# Side-chain changes in a nanobody directed at a phosphotransferase IIB subunit

The target was the lactose/cellobiose-specific IIB subunit of a Clostridium phosphotransferase system. The site spanned a helix, the following loop and the neighbouring strands. All structures and effects described here are unverified predictions from a structural model.

Target sequence: MKIVLVCLNGMSTGDLVNKMNKISIEKNLDLDITGVGYTDIVKEIDGASVILLGPQVKHYIRKVREMAEPKEIPVQIIDHITYGMRNADKVIDLALNIAKK

Starting nanobody: QVQLQESGGGLVQAGGSLRLSCAAAGRVSELRWMGWFRQAPGKEREFVGTMMRSNGVTYYADSVKGRFIISRDNAKNTVYLQMNSLKPEDTAVYYCAAALKSSRVIERNTYWGQGTQVTVSS

The predicted pose of the binder on its target:
């Protein structure tokens, strides 16, 4: 299952993505978590089961949904506390709940 | 399609060392990670460690951290598990595992080797 995490930039998102991939591997969840900036969503949207927005890019949600809805890909914003704490377990639970799995 | 071949298992005394190898063949350019799991008799398969393909970052289970080291040979598409300070509780069948990049296919993208026995005595 492919999860696309949309962020403003760089290093802070990489830490959450790394934690999520670690949990997926350890628990044998078969998840593929990829972090991208807004402009690179088109490169990763194919095959995505869910798109999650970090709170700093929440203002893009309408534009992201316009790309995702024709492909039946659900889009949700990660709440500020969960994202700020890098709570990888909670972000995985969010993704699995909205992807119907 | 990825085929995984483990080697290097065997019998070793407690406190000893052993090095496992896992060679990957097939669609190796699409690998995301390669790593190791183990299954002791009567237990569920448990995570040991993994290495991410893209950046070489490693993760380990707490039970092996500091004793086991994963390394790679990219030219041979091979990962190694150096097991040091071995304990009787490390006795298990060790499985190589690898994942391909996800697709929209329902099937899992994780592949497993056949396993190699590691027995730590005394």
């Amino acid at each position: 299952m492919k999860i696309v995490l949309v962020c403003l930039n760089g290093m802070s998102t990489g830490d959450l993505v790394n934690k999520m991939n670690k949990i997926s591997i350890e628990k044998n969840l078969d998840l593929d978590i990829t972090g991208v900036g807004y402009t690179d969503i088109v490169k990763e949207i194919d095959g995505a089961s869910v798109i999650l927005l970090g709170p700093q890019v929440k203002h893009y949600i309408r534009k992201v949904r316009e790309m995702a809805e024709p492909k039946e890909i659900p889009v949700q914003i990660i709440d500020h506390i969960t994202y700020g704490m890098r709570n990888a377990d909670k972000v995985i639970d969010l993704a699995l709940n909205i992807a119907k799995k | 399609q990825v085929q995984l071949q483990e080697s290097g298992g065997g019998l070793v005394q407690a406190g000893g060392s052993l090095r496992l190898s896992c060679a990957a063949a097939g669609r190796v350019s699409e690998l995301r990670w390669m790593g190791w799991f183990r299954q002791a008799p009567g237990k569920e398969r448990e995570f040991v460690g993994t290495m991410m393909r893209s950046n070489g970052v490693t993760y380990y289970a707490d039970s092996v951290k500091g004793r086991f080291i994963i390394s790679r040979d990219n030219a041979k598409n091979t990962v190694y598990l150096q097991m040091n300070s071995l304990k009787p509780e490390d006795t298990a069948v060790y499985y190589c595992a690898a994942a391909l990049k996800s697709s929209r296919v329902i099937e899992r993208n994780t592949y497993w080797g056949q396993g190699t026995q590691v027995t730590v005595s005394s």

Residues were numbered sequentially along each chain, not by an antibody scheme. In the starting model, binder Trp33, Phe37, Phe47 and Thr50 gathered around target Ile25 on the helix, while CDR3 ran past target Asp30 and Asp32. Each candidate was compared with its parent, the best design up to that point.

## CDR3 at the strands and CDR2 at the helix

For S102V/R108A, the model indicated severely impaired binding, with no reliable placement on the target. Binder Ser102 had rested against target Met1, Lys2 and Asp32, its backbone hydrogen-bonded to Asp32. Binder Arg108 had hydrogen-bonded to target Asn28 and touched Asp30. Branched valine may have crowded the first site, and alanine could not replace arginine's bond. The starting design remained the parent.

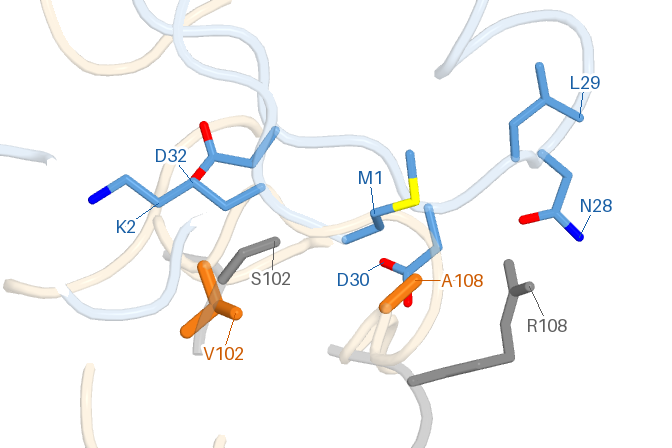
S102V/R108A overlaid on the parent's pose near target Met1, Lys2, Asn28, Asp30 and Asp32, with old side chains gray, new ones orange and target residues blue. Dashes in these pictures mark polar contacts in a single prediction; the description keeps to bonds found in a majority of the models.

V57I/Y59W was predicted to boost affinity. Binder Val57 had made no stable contact, and isoleucine only grazed target Asn18. Binder Tyr59 had lain against target Lys22, whereas tryptophan also covered Asn21 and Ile25. The larger ring plausibly buried more of the helix face, although the changes were not tested apart. Both were carried forward.

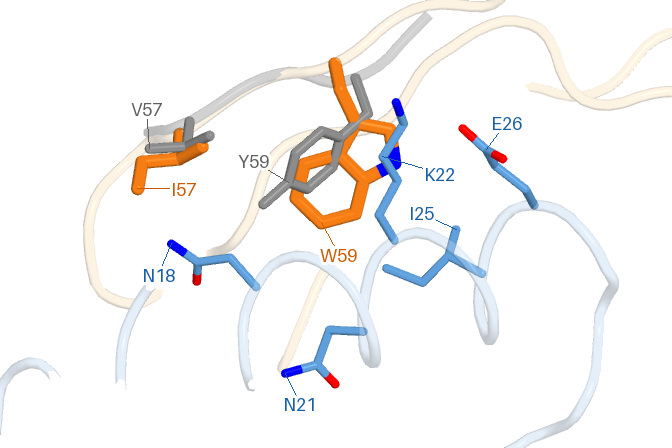
V57I/Y59W beside target Asn18, Asn21, Lys22, Ile25 and Glu26.

With I57L/T110S, predicted binding moved downward. Leucine at binder position 57 made fuller contact with target Asn18. However, binder Thr110 had hydrogen-bonded to target Asp30 through both backbone and side chain, and serine only brushed Asn28 and Asp30. Binder Trp59 also lost contact with target Asn21. Serine retains a hydroxyl, so threonine's methyl may have helped hold the bonding geometry. The pair was dropped.

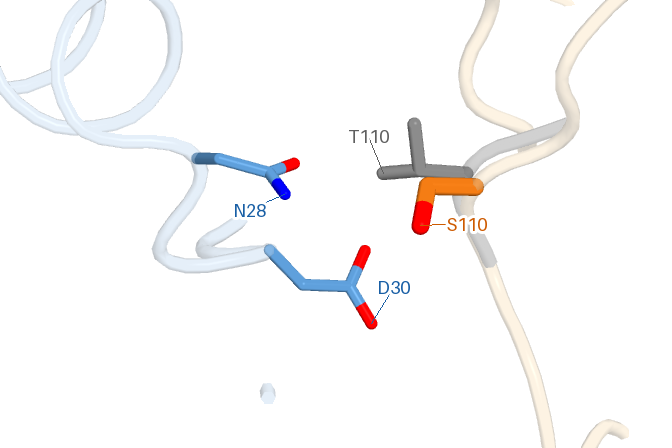
T110S beside target Asn28 and Asp30.

## The Asp30–Asp32 segment and adjoining helix

Modelled binding was greatly impaired by R32H/T110N, which left the complex unresolved. Binder Arg32 had formed a salt bridge with target Asp32 and hydrogen bonds to Asn21 and the Leu31 backbone. Histidine, shorter and mostly neutral, was unlikely to span these partners. Asparagine at binder position 110 may also have disturbed the bonds to target Asp30. The parent was kept.

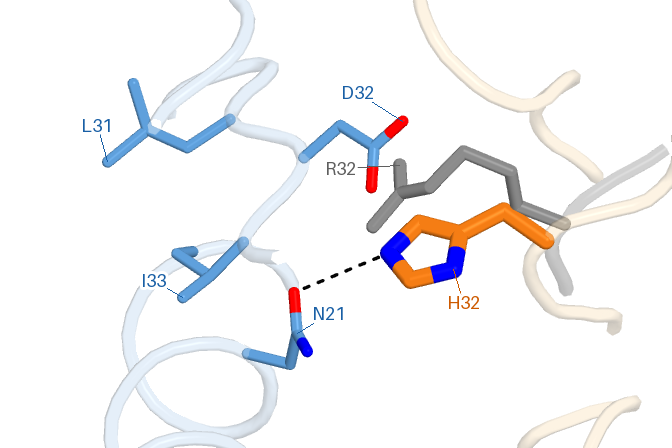
R32H near target Asn21, Leu31, Asp32 and Ile33.

R32F/S102A was expected to compromise affinity. Binder Phe32 still lay against target Asn21 and Asp32, but without arginine's salt bridge or hydrogen bonds. Binder Ala102 preserved serine's packing and the backbone bond to target Asp32, while losing a hydrogen bond to the Met1 backbone that serine made in this parent. A nonpolar ring appeared to be a poor match for this polar patch. The candidate was set aside.

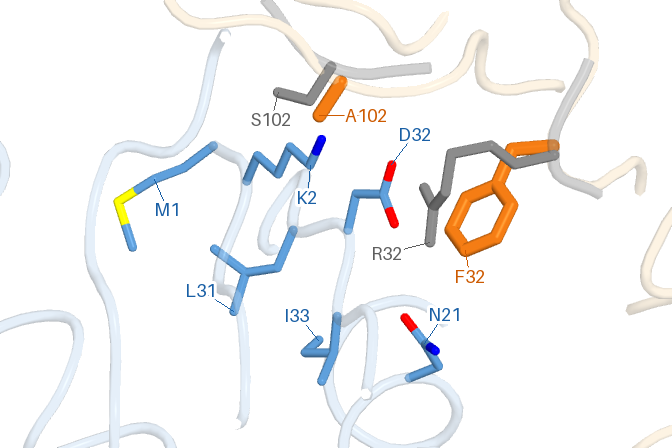
R32F/S102A among target Met1, Lys2, Asn21, Leu31 and Asp32.

Predicted binding fell steeply with T50M/N109R, and no dependable pose emerged. Binder Thr50 had touched target Ile25, and binder Asn109 had bonded to target Asp30 through its backbone. Arginine might seem suited to an aspartate, but a backbone bond gains nothing directly from added charge. Either longer side chain could have disrupted the fit, and neither was retained.

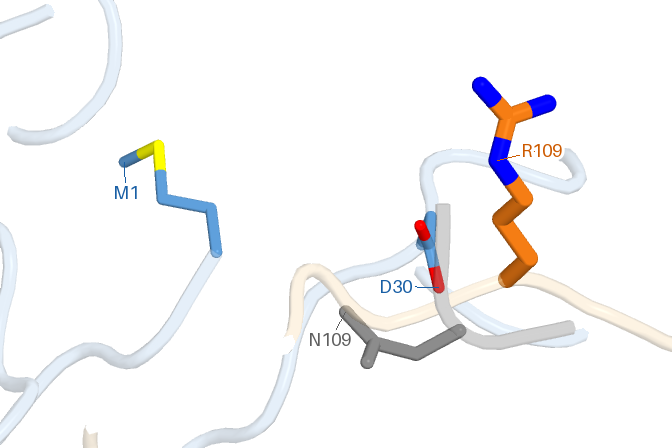
N109R near target Met1 and Asp30.

## CDR3 and the aromatic contacts

The model returned improved binding for A99G/S102A/V105G. Binder positions 99 and 105 had no stable target contact before or after. Binder Ala102 gave up serine's contacts with target Met1 but stayed against Lys2 and Asp32, keeping the backbone bond to Asp32. These contacts did not explain the gain, though the glycines may have let the loop settle more easily. This candidate became the parent, and its tolerance of alanine suggested that R32F had driven the decline of R32F/S102A.

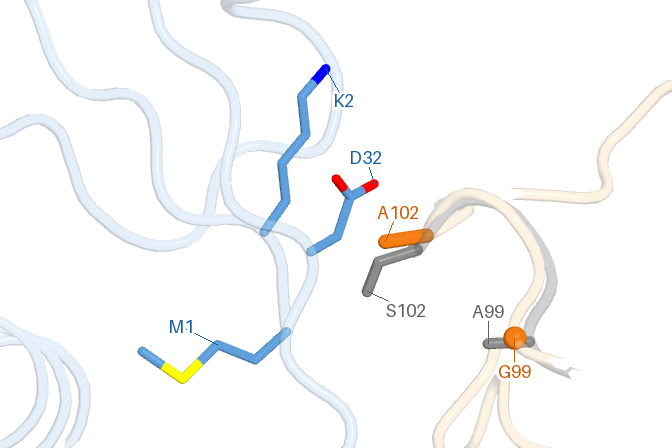
A99G and S102A with target Met1, Lys2 and Asp32.

W59Y/R104G was predicted to weaken affinity drastically, leaving the nanobody's position uncertain. In this parent, binder Trp59 covered target Lys22, Ile25 and Glu26. Binder Arg104 formed a salt bridge with target Asp46, despite lying near the like-charged Lys71. Tyrosine had supported a pose in the starting design, so the smaller ring alone was an incomplete explanation. Glycine's loss of the salt bridge and added flexibility may have contributed. The pair was rejected.

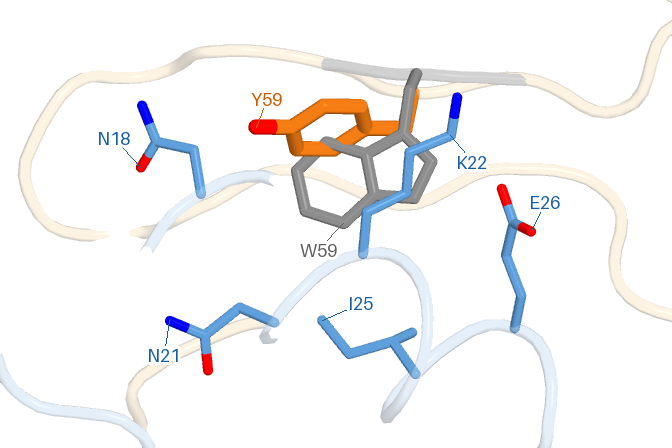
W59Y overlaid on the parent's pose beside target Asn21, Lys22, Ile25 and Glu26.

For W59F/T110A, the computed trend in binding was sharply downward, without a credible complex. Phenylalanine offered less surface than binder Trp59 to target Lys22, Ile25 and Glu26. Alanine removed the hydroxyl through which binder Thr110 bonded to target Asp30. Contacts at both helix and loop were probably weakened together, and the parent stood.

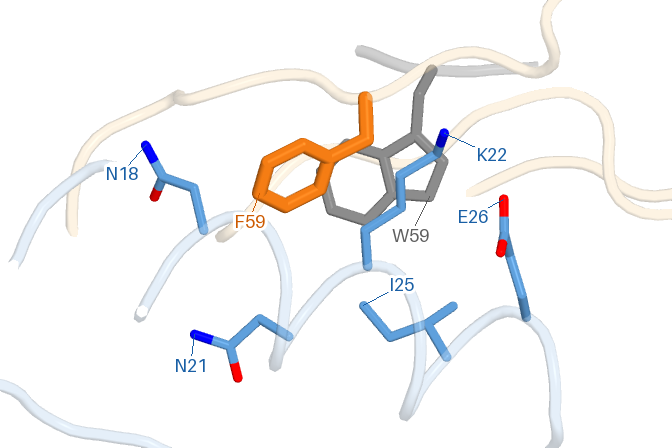
W59F beside target Lys22, Ile25 and Glu26.

Model output for W33F/A102F showed heavily impaired binding and no trustworthy docking. Binder Trp33 had helped enclose target Ile25, which phenylalanine might cover less fully. Binder Ala102 had sat close to target Lys2 and Asp32, where a bulky ring could push the chains apart and break the backbone bond. Neither change was adopted.

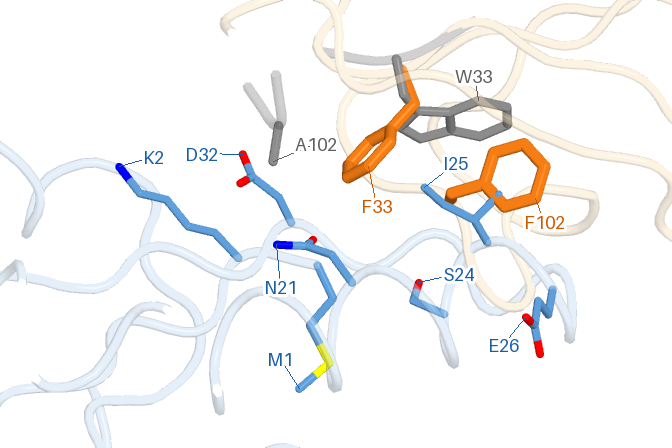
W33F/A102F overlaid on the parent's pose near target Lys2, Ile25 and Asp32.

## CDR1 and CDR3 around Asp30 and Asp32

R32Y/W59Y was expected to cost a great deal of affinity, and its placement was unreliable. Tyrosine can donate a hydrogen bond, but it lacked the charge with which binder Arg32 paired with target Asp32. Shrinking binder Trp59 probably also reduced coverage of target Lys22, Ile25 and Glu26. The candidate was discarded.

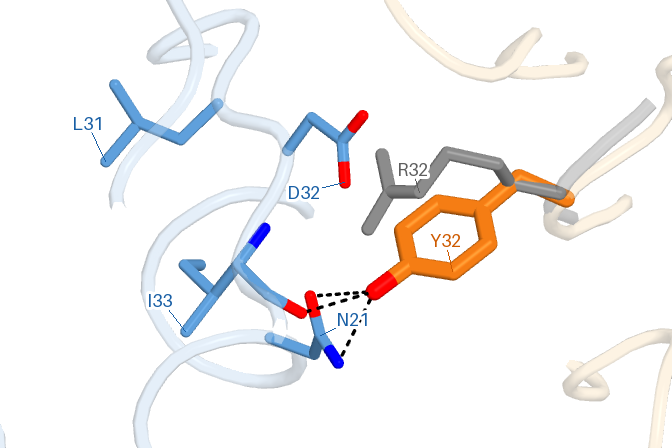
R32Y near target Asn21, Leu31, Asp32 and Ile33.

R32I/R108L/N109D sent predicted binding far downward, with no well-defined pose. Isoleucine could not reproduce the polar bonds of binder Arg32. Binder Arg108 only grazed target Asp30 in this parent, so leucine had little direct contact to lose. Aspartate replaced binder Asn109, whose backbone bonded to that same target residue. Removing positive charge while adding negative charge probably disfavored this acidic segment, and the parent was unchanged.

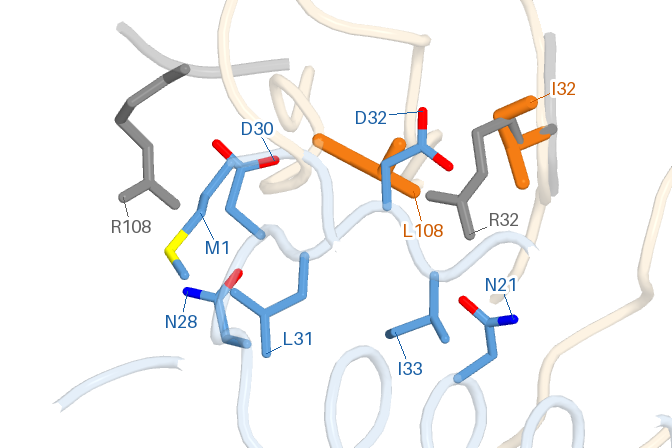
R32I and R108L overlaid on the parent's pose near target Asn21, Asn28, Asp30 and Asp32.

The model reported much poorer binding for T50N/A102I/R108L and could not place it with confidence. Asparagine put a more polar group where binder Thr50 had met target Ile25, and leucine replaced binder Arg108 at its marginal contact with target Asp30. Isoleucine enlarged binder position 102 beside target Lys2 and Asp32. As with valine and phenylalanine there, crowding was plausible but was not isolated. The changes were not kept.

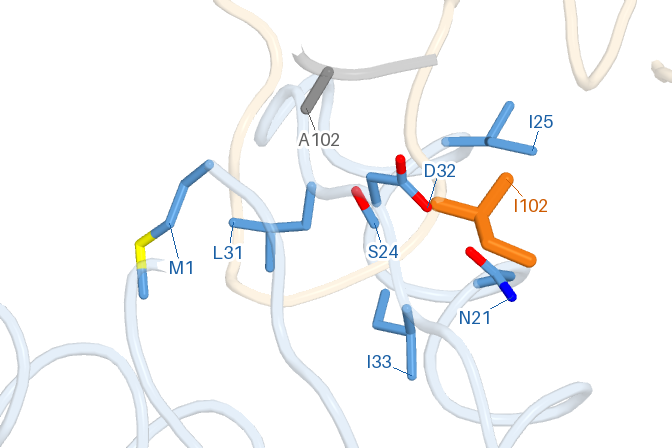
A102I overlaid on the parent's pose, with target Met1, Leu31, Asp32 and Ile33.

R32Y/G99R was predicted to compromise affinity severely and yielded no convincing complex. Tyrosine again removed the salt bridge from binder Arg32 to target Asp32. Binder Gly99 had made no stable contact, and an arginine there evidently did not compensate. Its bulk may instead have distorted CDR3. The parent was retained.

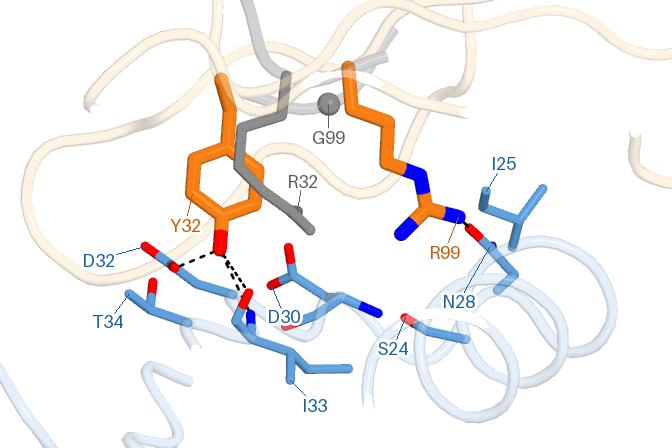
R32Y/G99R with target Ile25, Asn28, Asp30 and Asp32.

Under R32N/T110Y, computed binding dropped steeply and the pose became indeterminate. Asparagine was polar but uncharged, and probably too short to link target Asn21, Leu31 and Asp32 as binder Arg32 had. Tyrosine carried its hydroxyl much farther from the backbone than binder Thr110, likely out of register with target Asp30. The pair was abandoned.

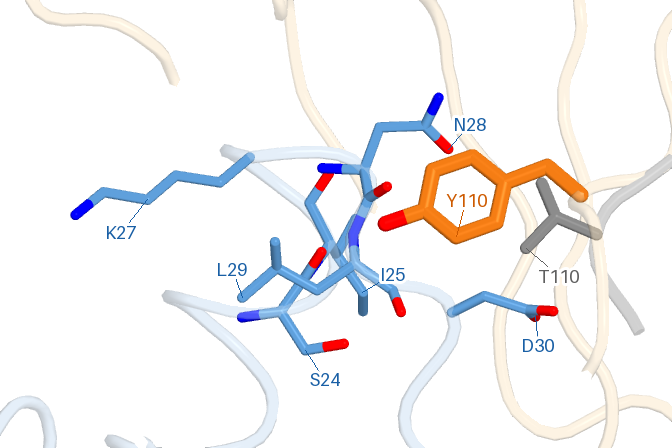
T110Y overlaid on the parent's pose near target Lys27, Asn28, Leu29 and Asp30.

## The interface periphery

For T58K/I106K, the model indicated improved binding. Neither binder position contacted the target steadily, before or after. Nearby, binder Arg104 regained its starting contacts, resting against target Gly47 and hydrogen-bonding to the Lys71 backbone. The lysines may have acted indirectly, through loop conformation or long-range attraction to acidic target residues. Both were carried forward.

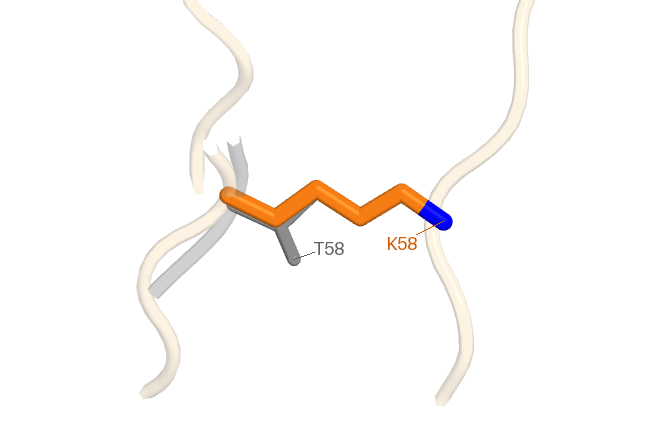
T58K, with no target residue close enough to be drawn.

## The resulting interface

The best design carried V57I/T58K/Y59W/A99G/S102A/V105G/I106K. Its predicted binding was far better than that of the starting nanobody, although the interface was modelled with only moderate confidence. In it, binder Trp59 lay against target Asn18, Asn21 and Lys22, and binder Met52 also met target Asn21.

Final sequence: QVQLQESGGGLVQAGGSLRLSCAAAGRVSELRWMGWFRQAPGKEREFVGTMMRSNGIKWYADSVKGRFIISRDNAKNTVYLQMNSLKPEDTAVYYCAAGLKASRGKERNTYWGQGTQVTVSS

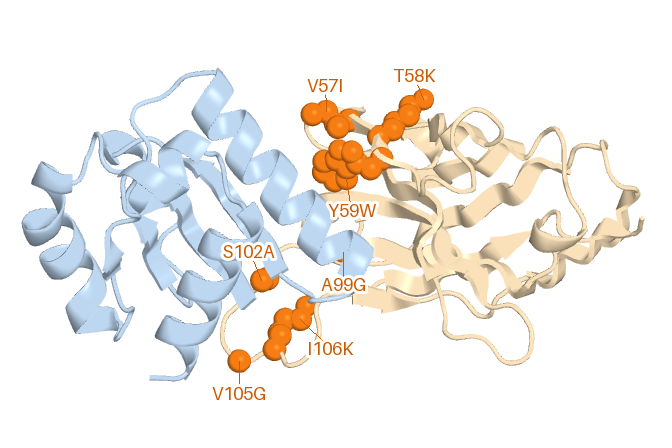
The whole final complex, with the target pale blue, the binder pale orange and side chains that differ from the start as orange spheres.

Because changes were always combined, individual preferences remained inferences. The predictions favored a long, positively charged arginine at binder position 32, bridging target Asn21, Leu31 and Asp32. On the helix, they favored a broad tryptophan at binder position 59 and retention of binder Trp33, Phe37, Phe47 and Thr50 around target Ile25.

In CDR3, they favored a small residue at position 102, allowing its backbone to bond to target Asp32. They also favored keeping binder Asn109 and Thr110 at target Asp30, and binder Arg104 near target Gly47 and Lys71. Glycines and lysines at positions without direct contacts accompanied predicted gains. The predictions argued against replacing binder Arg32 or Thr110, shrinking the tryptophans, enlarging position 102, or adding negative charge beside target Asp30.